# Designing a minibinder against acyl-CoA thioester hydrolase

A tryptophan at one end of a β-strand is the landmark of this site on acyl-CoA thioester hydrolase from Gammaproteobacteria. Beside the strand lies a helix bearing aspartates, and toward its far end is a loop with a tyrosine and a lysine. All structures and binding changes here were computed, and none was checked by experiment.

Target sequence: MHPTTSPIKKPFTLLLRVRYGECDAQQVVFNARYADYIDIAMTEYFRAAVGGFQELLDKGLDSQVVSLYIDWHSSAKFDDVLAITVSSTKVGNTSYGFEIVITDFKTQKLIAKSTTTYVMVDTQNYQKTSVPDWLREKLSSSPEIALINQAGVGV

Starting binder, 86 residues: SDISVSFTVGEDGHQSFRIHFDEDLFDDFNEEDIRELKREFRKAARNTNSSNPSERRWPETLLEFFFQWVVRKFRRFFRRRRRRRS

Co-folded model of the target and the binder:
């Protein structure tokens, strides 16, 4: 009996090393810093999947964050390496969302989960506008580069 | 203004945070919206279940961080202030 399986999809992954300035006196990352980690991961995701945020700006479009949800399951400490995965979820008419999962690279321990939602805006008046078909297509597919290593570790 | 913030602690002790901005906020984001953001963070901080004497430390750090995060995300609105100059 063969089990039913879907093709394994490689989510985009960014590796980041926790730096001293992100931590409290016990070397534990301040929970608020995770919003910055998510911003970094989203920037690299857009670079890999879309050609970067500048590609949107060149077409008179911008991505405007409208929600952020973070669920912390455990802590990270100074010098840990975070593996931050980004998956596109639903692409609506004007909005699009992502799921982000943060794990310890070495141990695989779950650190945090997040979702974020953006709306497409016209850069002249910053009113929401439809997600163009070319962007919808790119968000619906996996980027060719699935791993960005900014942590200086072997993979 | 329509900003919502929540911070919760589950039965197992793990924490979650949510912030949502009305999609139309970006046309006229102003100082009242900033005050409302601060009120929503303070309300969320008071709802945190903690036995630690430092229970307010984390939410105040979060408020400052997310205020700066908002500024970075929406800097164009702040640059388009409508105040007259003399």
């Amino acid at each position: 009996m063969h089990p039913t399986t879907s093709p394994i999809k490689k989510p985009f992954t960014l590796l980041l090393r926790v730096r001293y300035g992100e931590c409290d006196a016990q070397q534990v990352v301040f929970n608020a810093r995770y919003a910055d980690y998510i911003d970094i991961a989203m920037t690299e995701y857009f670079r890999a999947a879309v050609g970067g945020f500048q590609e949107l700006l060149d077409k008179g479009l911008d991505s405007q964050v409208v929600s952020l949800y973070i669920d912390w399951h455990s802590s990270a400490k100074f010098d840990d390496v975070l593996a931050i995965t980004v998956s596109s979820t639903k692409v609506g008419n004007t909005s699009y969302g992502f799921e982000i999962v943060i794990t310890d690279f070495k141990t695989q321990k779950l650190i945090a989960k997040s979702t974020t939602t953006y709306v497409m805006v016209d850069t002249q008046n910053y009113q929401k506008t439809s997600v163009p078909d070319w962007l919808r297509e790119k968000l619906s597919s996996s980027p060719e580069i699935a791993l960005i290593n900014q942590a200086g570790v072997g993979v | 203004s329509d900003i919502s913030v929540s911070f919760t602690v589950g039965e197992d002790g793990h924490q979650s945070f949510r912030i949502h901005f009305d999609e139309d906020l970006f046309d006229d984001f102003n100082e009242e919206d900033i005050r409302e953001l601060k009120r929503e963070f303070r309300k969320a901080a008071r709802n945190t279940n903690s036995s630690n004497p430092s229970e307010r430390r984390w939410p105040e750090t979060l408020l400052e961080f997310f205020f700066q995060w908002v500024v970075r995300k929406f800097r164009r609105f702040f640059r388009r202030r409508r105040r007259r100059r003399s």

At the start, the binder's second strand paired with the target's strand, while its second helix lay across the neighbouring surface. Each candidate was made from the best design so far and compared with it. Swapped residues always belong to the binder.

Candidate 1. F65→M/F74→P changed two helix residues, the first resting on the target's A32 and D36, the second on its Q64. The candidate was expected to be a much weaker binder, and no reliable complex emerged. Proline lacks the backbone NH that a helix needs, so it was the likelier culprit, though methionine may have contributed.

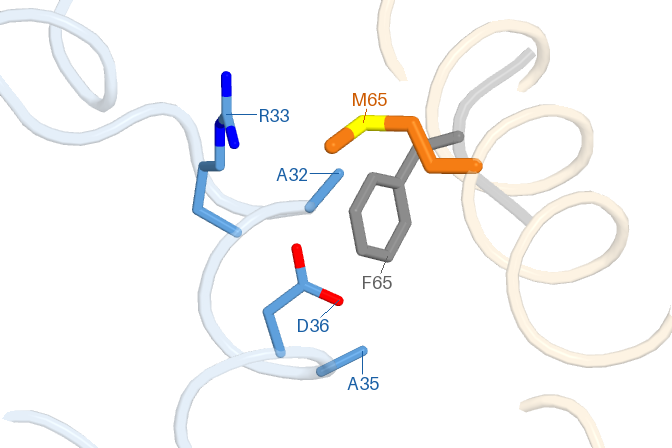
F65→M, laid onto the earlier pose near the target's A32 and D36, with the old side chain gray, the new one orange and target residues blue. Each close-up shows one of several predicted models, with close polar atoms joined by dashes; the text follows the consensus of the predictions, so the two can differ.

Candidate 2. H14→T/F74→L replaced a strand histidine that hydrogen-bonded to the target's D71 and touched its W72 and H73, along with the ring against its Q64. Predicted binding was about the same. Both smaller side chains only grazed the target, but the binder's S16 and R18 formed a hydrogen bond and a salt bridge to D71, perhaps compensating.

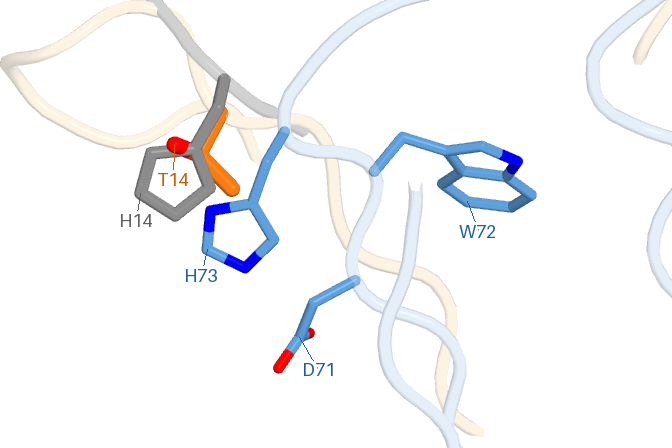
H14→T beside the target's D71, W72 and H73.

Candidate 3. F66→Y/R76→V altered a helix ring lying on the target's A35 and an arginine that hydrogen-bonded to its Q64 and leaned on its Y126. A weaker binder was expected. The tyrosine gained a hydrogen bond to the backbone of the target's N31, but valine made no lasting contact. Losing arginine's reach may have outweighed the gain.

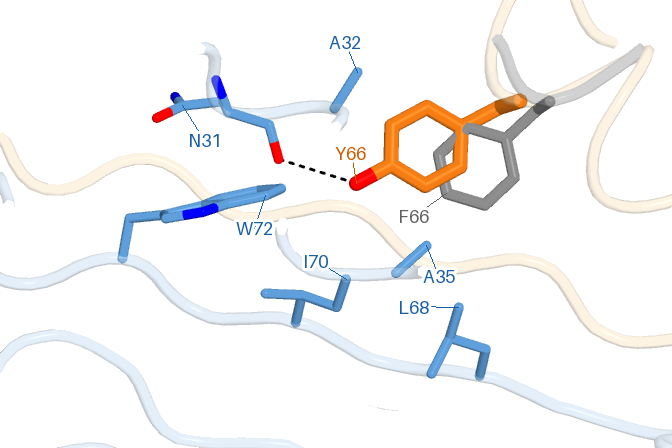
F66→Y among the target's N31, A32, A35 and I70.

Candidate 4. In H20→Y/D27→Y, the strand histidine had touched the target's S67 and hydrogen-bonded to its V66 backbone, while the loop aspartate had brushed its Y126 and Q127. The result was expected to bind much more weakly, with no dependable placement on the target. Either bulky ring might have crowded the interface.

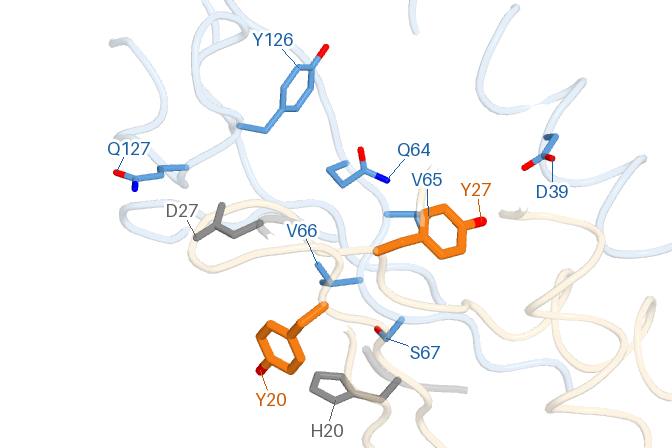
H20→Y/D27→Y, laid onto the earlier pose near the target's V66, S67, Y126 and Q127.

Candidate 5. H14→Y/F21→V revisited the histidine by the target's D71 and shrank a loop residue that met its V66 through both ring and backbone. Expected binding hardly moved. Tyrosine lay against the target's W72 and H73 without bonding to D71, which the binder's R18 engaged instead. Valine kept the backbone bond to V66, suggesting that this mattered more than the ring.

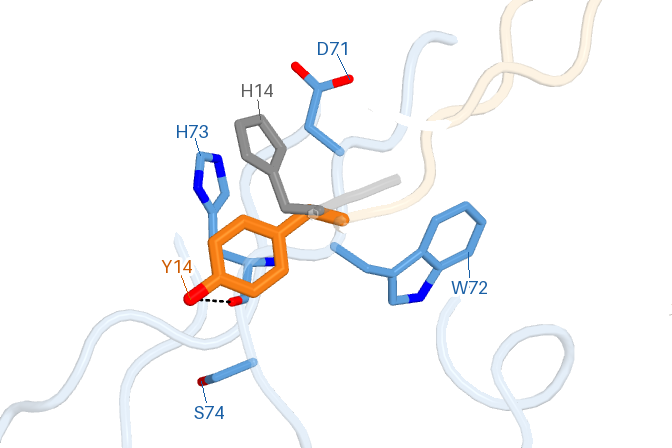
H14→Y near the target's D71, W72 and H73.

Candidate 6. F17→I/R80→Y changed a strand residue that paired with the backbone of the target's I70 and rested on its W72, plus a helix arginine skimming its Y126. The predicted strength was essentially unchanged. Isoleucine kept the pairing and touched both I70 and W72, apparently an adequate nonpolar substitute. The new tyrosine met Y126, while the binder's I19 and H20 lost some packing.

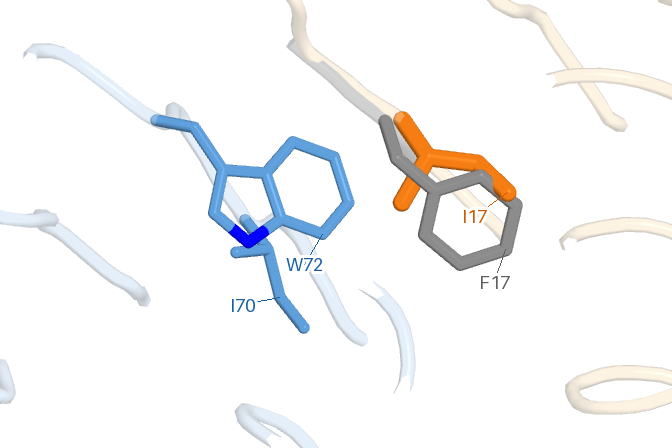
F17→I against the target's I70 and W72.

Candidate 7. I19→E/F74→W replaced a strand residue that paired with and lay against the target's L68, and enlarged the ring by its Q64. This was expected to be a far weaker binder, and its position on the target was uncertain. Burying a charge beside leucine would be costly, and tryptophan may also have been too large.

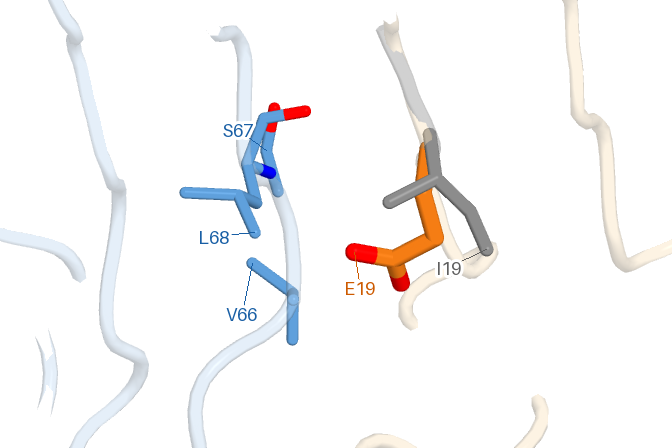
I19→E near the target's V66, S67 and L68.

Candidate 8. F17→N/F26→Y made two residues more polar: the strand ring on the target's W72 and a loop ring on its Q64 and V66. Predicted binding fell sharply, leaving no trustworthy complex. Asparagine probably suited the greasy surface around the target's I70 and W72 poorly, although the added hydroxyl at binder position 26 could share the blame.

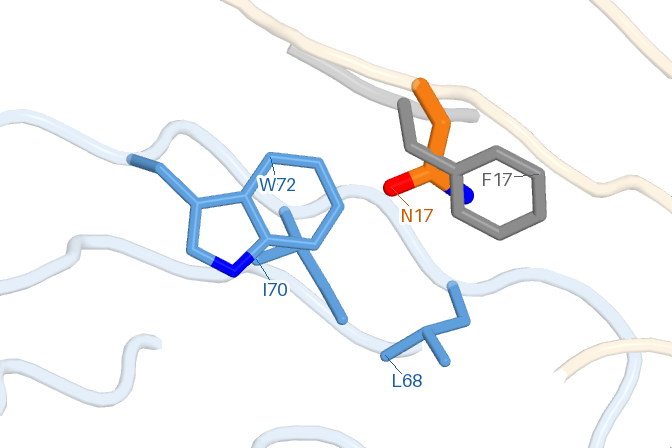
F17→N near the target's L68, I70 and W72.

Candidate 9. R72→P/K73→F removed helix residues that formed salt bridges to the target's D36 and D39, respectively; the lysine also touched its V65. The candidate was expected to be a weaker binder. Proline made no stable contact, and phenylalanine settled against the target's Q64. The aspartates had lost their positive partners, and proline probably strained the helix too.

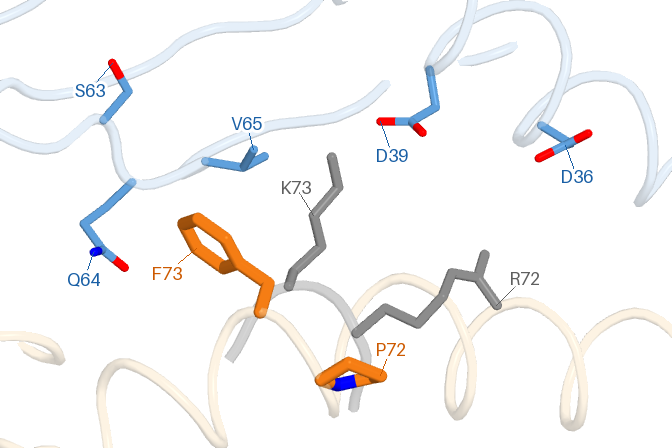
R72→P/K73→F near the target's D36, D39, Q64 and V65.

Candidate 10. Q15→I/F74→S changed a strand glutamine that hydrogen-bonded to the target's N31 and paired with its W72 backbone, together with the ring by its Q64. A much weaker binder was predicted. Isoleucine kept the pairing and touched W72 but could not bond to N31, while serine fell out of contact. Other binder residues lost packing as well, so a small polar residue at position 74 may have unsettled the helix.

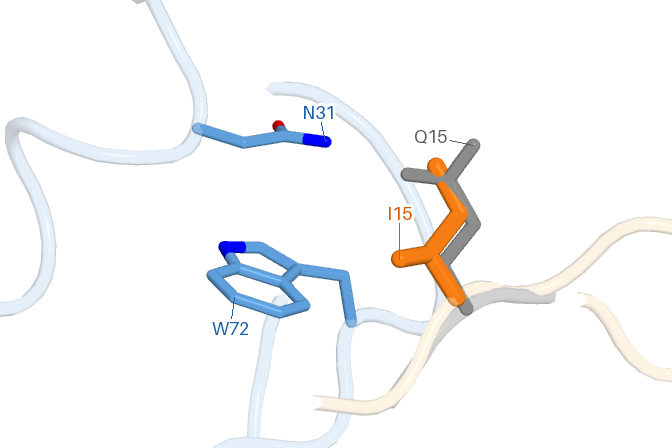
Q15→I beside the target's N31 and W72.

Candidate 11. T61→R/R84→A involved opposite ends of the helix, where threonine had only brushed the target's F30 and arginine had no regular partner. The pair was expected to give a stronger binder and became the best design so far. R61 now lay against F30, and A84 against the target's Y126. The binder's F65 also reached F30, and its F66 reached the target's W72. A long side chain at one end and a compact one at the other may have seated the helix better.

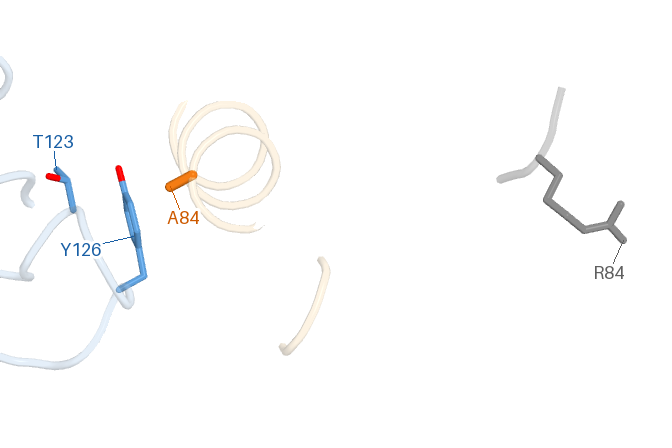
R84→A near the target's T123 and Y126, with the old binder laid onto the new pose.

Candidate 12. S16→Y/F17→Y changed neighbouring strand residues, the serine touching the target's Y69 and D71 and the phenylalanine its W72. Binding was expected to be far weaker, and no convincing docked arrangement was found. Added bulk at position 16 or a hydroxyl in the nonpolar space around position 17 could have disturbed the pairing.

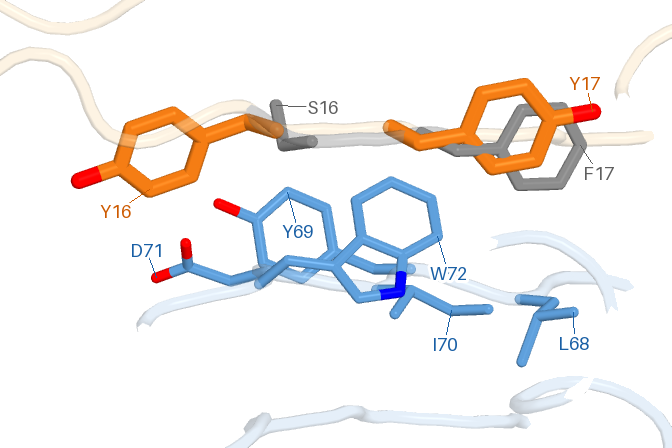
S16→Y/F17→Y along the target's strand from L68 to W72.

Candidate 13. F17→L/R61→M replaced the ring on the target's W72 and the recently added arginine on its F30. The expected result was a weaker binder. Both new residues kept those contacts, and leucine still paired with the target's I70. The binder's I19 lost its side-chain contact with the target's L68, but that also happened harmlessly in candidate 6, so the contacts did not explain the decline.

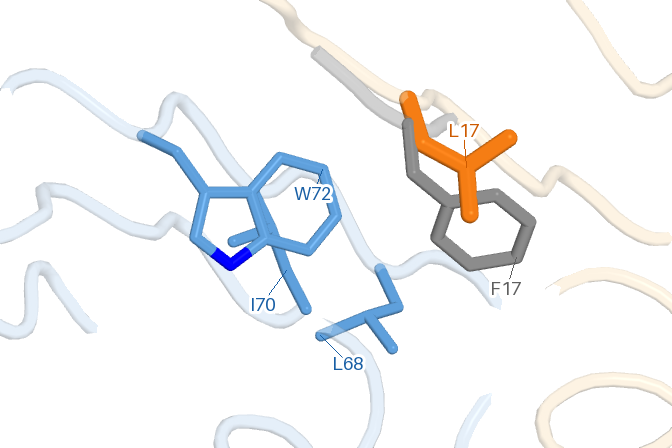
F17→L near the target's L68, I70 and W72.

Candidate 14. F74→L/R81→K changed the helix residues lying against the target's Q64 and Y126, respectively. This candidate was expected to be a stronger binder, and both swaps were kept. Leucine scarcely reached Q64, while lysine stayed on Y126. In the binder's loop, F21 gained contact with the target's V65 and D22 formed a salt bridge with its K128. A slight repositioning of that loop may have helped, but neither swap was tested alone.

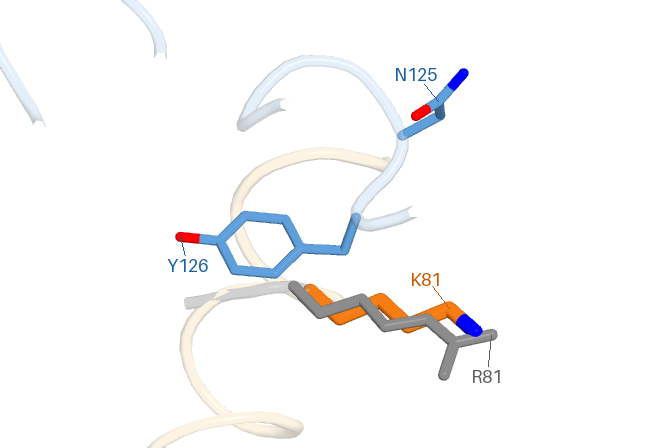
R81→K beside the target's N125 and Y126.

Candidate 15. I19→V/F66→L trimmed the strand residue on the target's L68 and the helix ring that by then touched its A32, I70 and W72. Stronger binding was predicted, making this the best design so far. Valine kept only the backbone pairing with L68, and leucine only the contact with A32. The binder's K73 gained a hydrogen bond involving the backbone at the target's Q64, while its Q15 lost the bond to the target's N31. Smaller nonpolar residues may have fitted more comfortably, though the contacts offered no clear explanation.

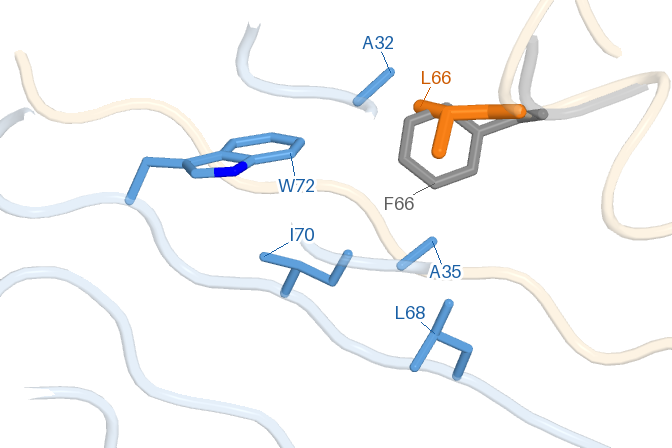
F66→L near the target's A32, I70 and W72.

Candidate 16. F17→W/F65→A enlarged the strand ring on the target's W72 and removed the helix ring spanning its F30, A32, R33 and D36. No clear change in binding was expected, so neither swap was kept. Tryptophan spread over the target's L68, I70 and W72, whereas alanine hardly touched A32, and the binder's D22 and D24 lost their salt bridges to the target's K128. Gains along the strand may have balanced these losses.

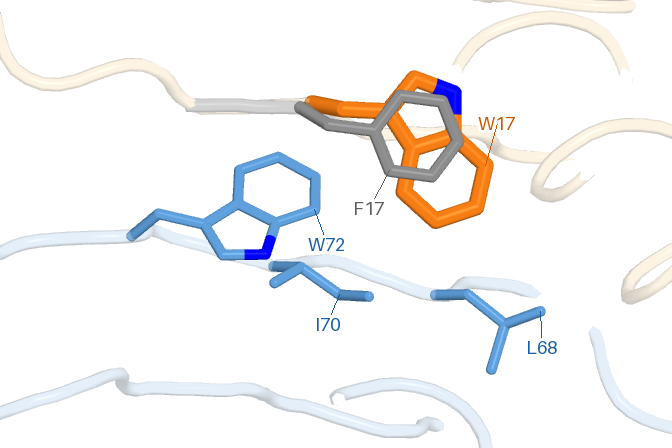
F17→W against the target's L68, I70 and W72.

Candidate 17. S16→I/R85→A replaced the serine touching the target's Y69 and D71 and a tail arginine with no consistent partner. The candidate was expected to bind about as well and was not carried forward. Isoleucine met the same residues as serine, and alanine stayed clear of the target. Position 16 apparently had room for a moderately larger side chain.

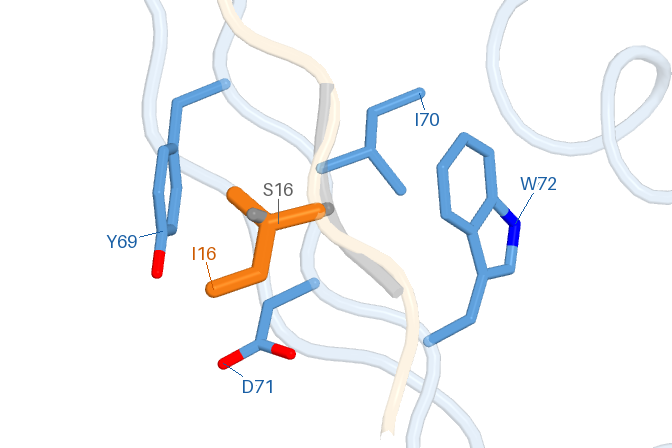
S16→I beside the target's Y69 and D71.

Candidate 18. F65→L/R80→V changed the ring spanning the target's F30, A32, R33 and D36, and an arginine that by then formed a salt bridge with its D62 and touched its Y126. A much weaker binder was expected. Leucine reached only A32, and valine kept Y126 but lost D62. The binder's E23 replaced its D22 and D24 as partner to the target's K128. Since alanine at position 65 had been tolerated, the lost D62 bridge was a plausible cause, although W17 might have masked a cost in that earlier candidate.

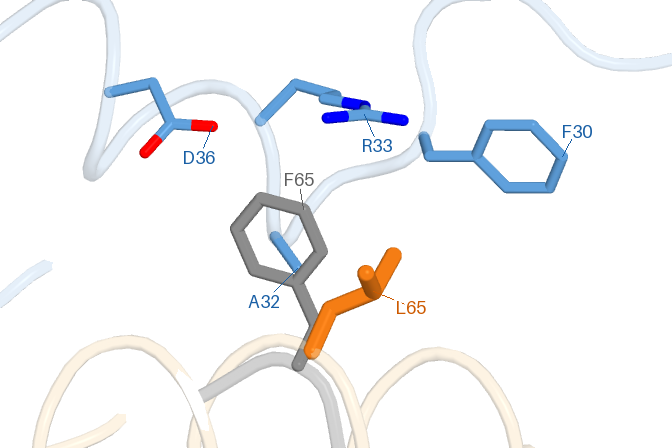
F65→L near the target's F30, A32, R33 and D36.

The overall best was candidate 15, carrying I19→V/T61→R/F66→L/F74→L/R81→K/R84→A. It was expected to be a much stronger binder than the starting design, and its interface was modelled with confidence.

Final sequence: SDISVSFTVGEDGHQSFRVHFDEDLFDDFNEEDIRELKREFRKAARNTNSSNPSERRWPERLLEFLFQWVVRKLRRFFRRKRRARS

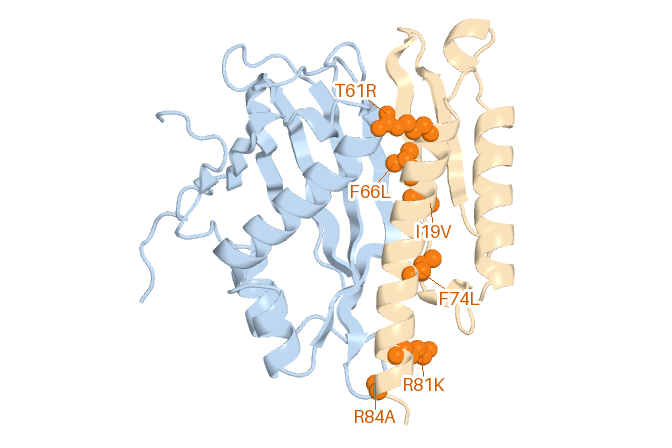
The whole final complex, with the target pale blue, the binder pale orange and side chains that differ from the start as orange spheres.

The predictions favored a binder that paired its backbone, from position 15 to 21, with the target's V66, L68, I70 and W72. Binder positions 17 and 19 suited nonpolar side chains: phenylalanine, isoleucine or tryptophan at 17, and isoleucine or valine at 19. Positions 14 and 16 allowed some variety.

Along the binder's helix, the favored design placed R61, L62 and F65 on the target's F30, and leucine at 66 on its A32. The binder's W69, never varied, touched the target's A35, V65 and L68 and hydrogen-bonded to its D39. Positive side chains at binder positions 72, 73, 76 and 80 met the target's D36, D39 and D62, while the binder's acidic D22 and D24 met its K128. The binder's F77, R80, K81 and a small A84 gathered around the target's Y126, and leucine served at position 74 with little direct contact.

The predictions argued against helix prolines, polar or charged residues at binder positions 17 and 19, tryptophan or serine at 74, and removing the positive charges facing the target's aspartates. Because swaps came in pairs, each of these preferences remained an inference.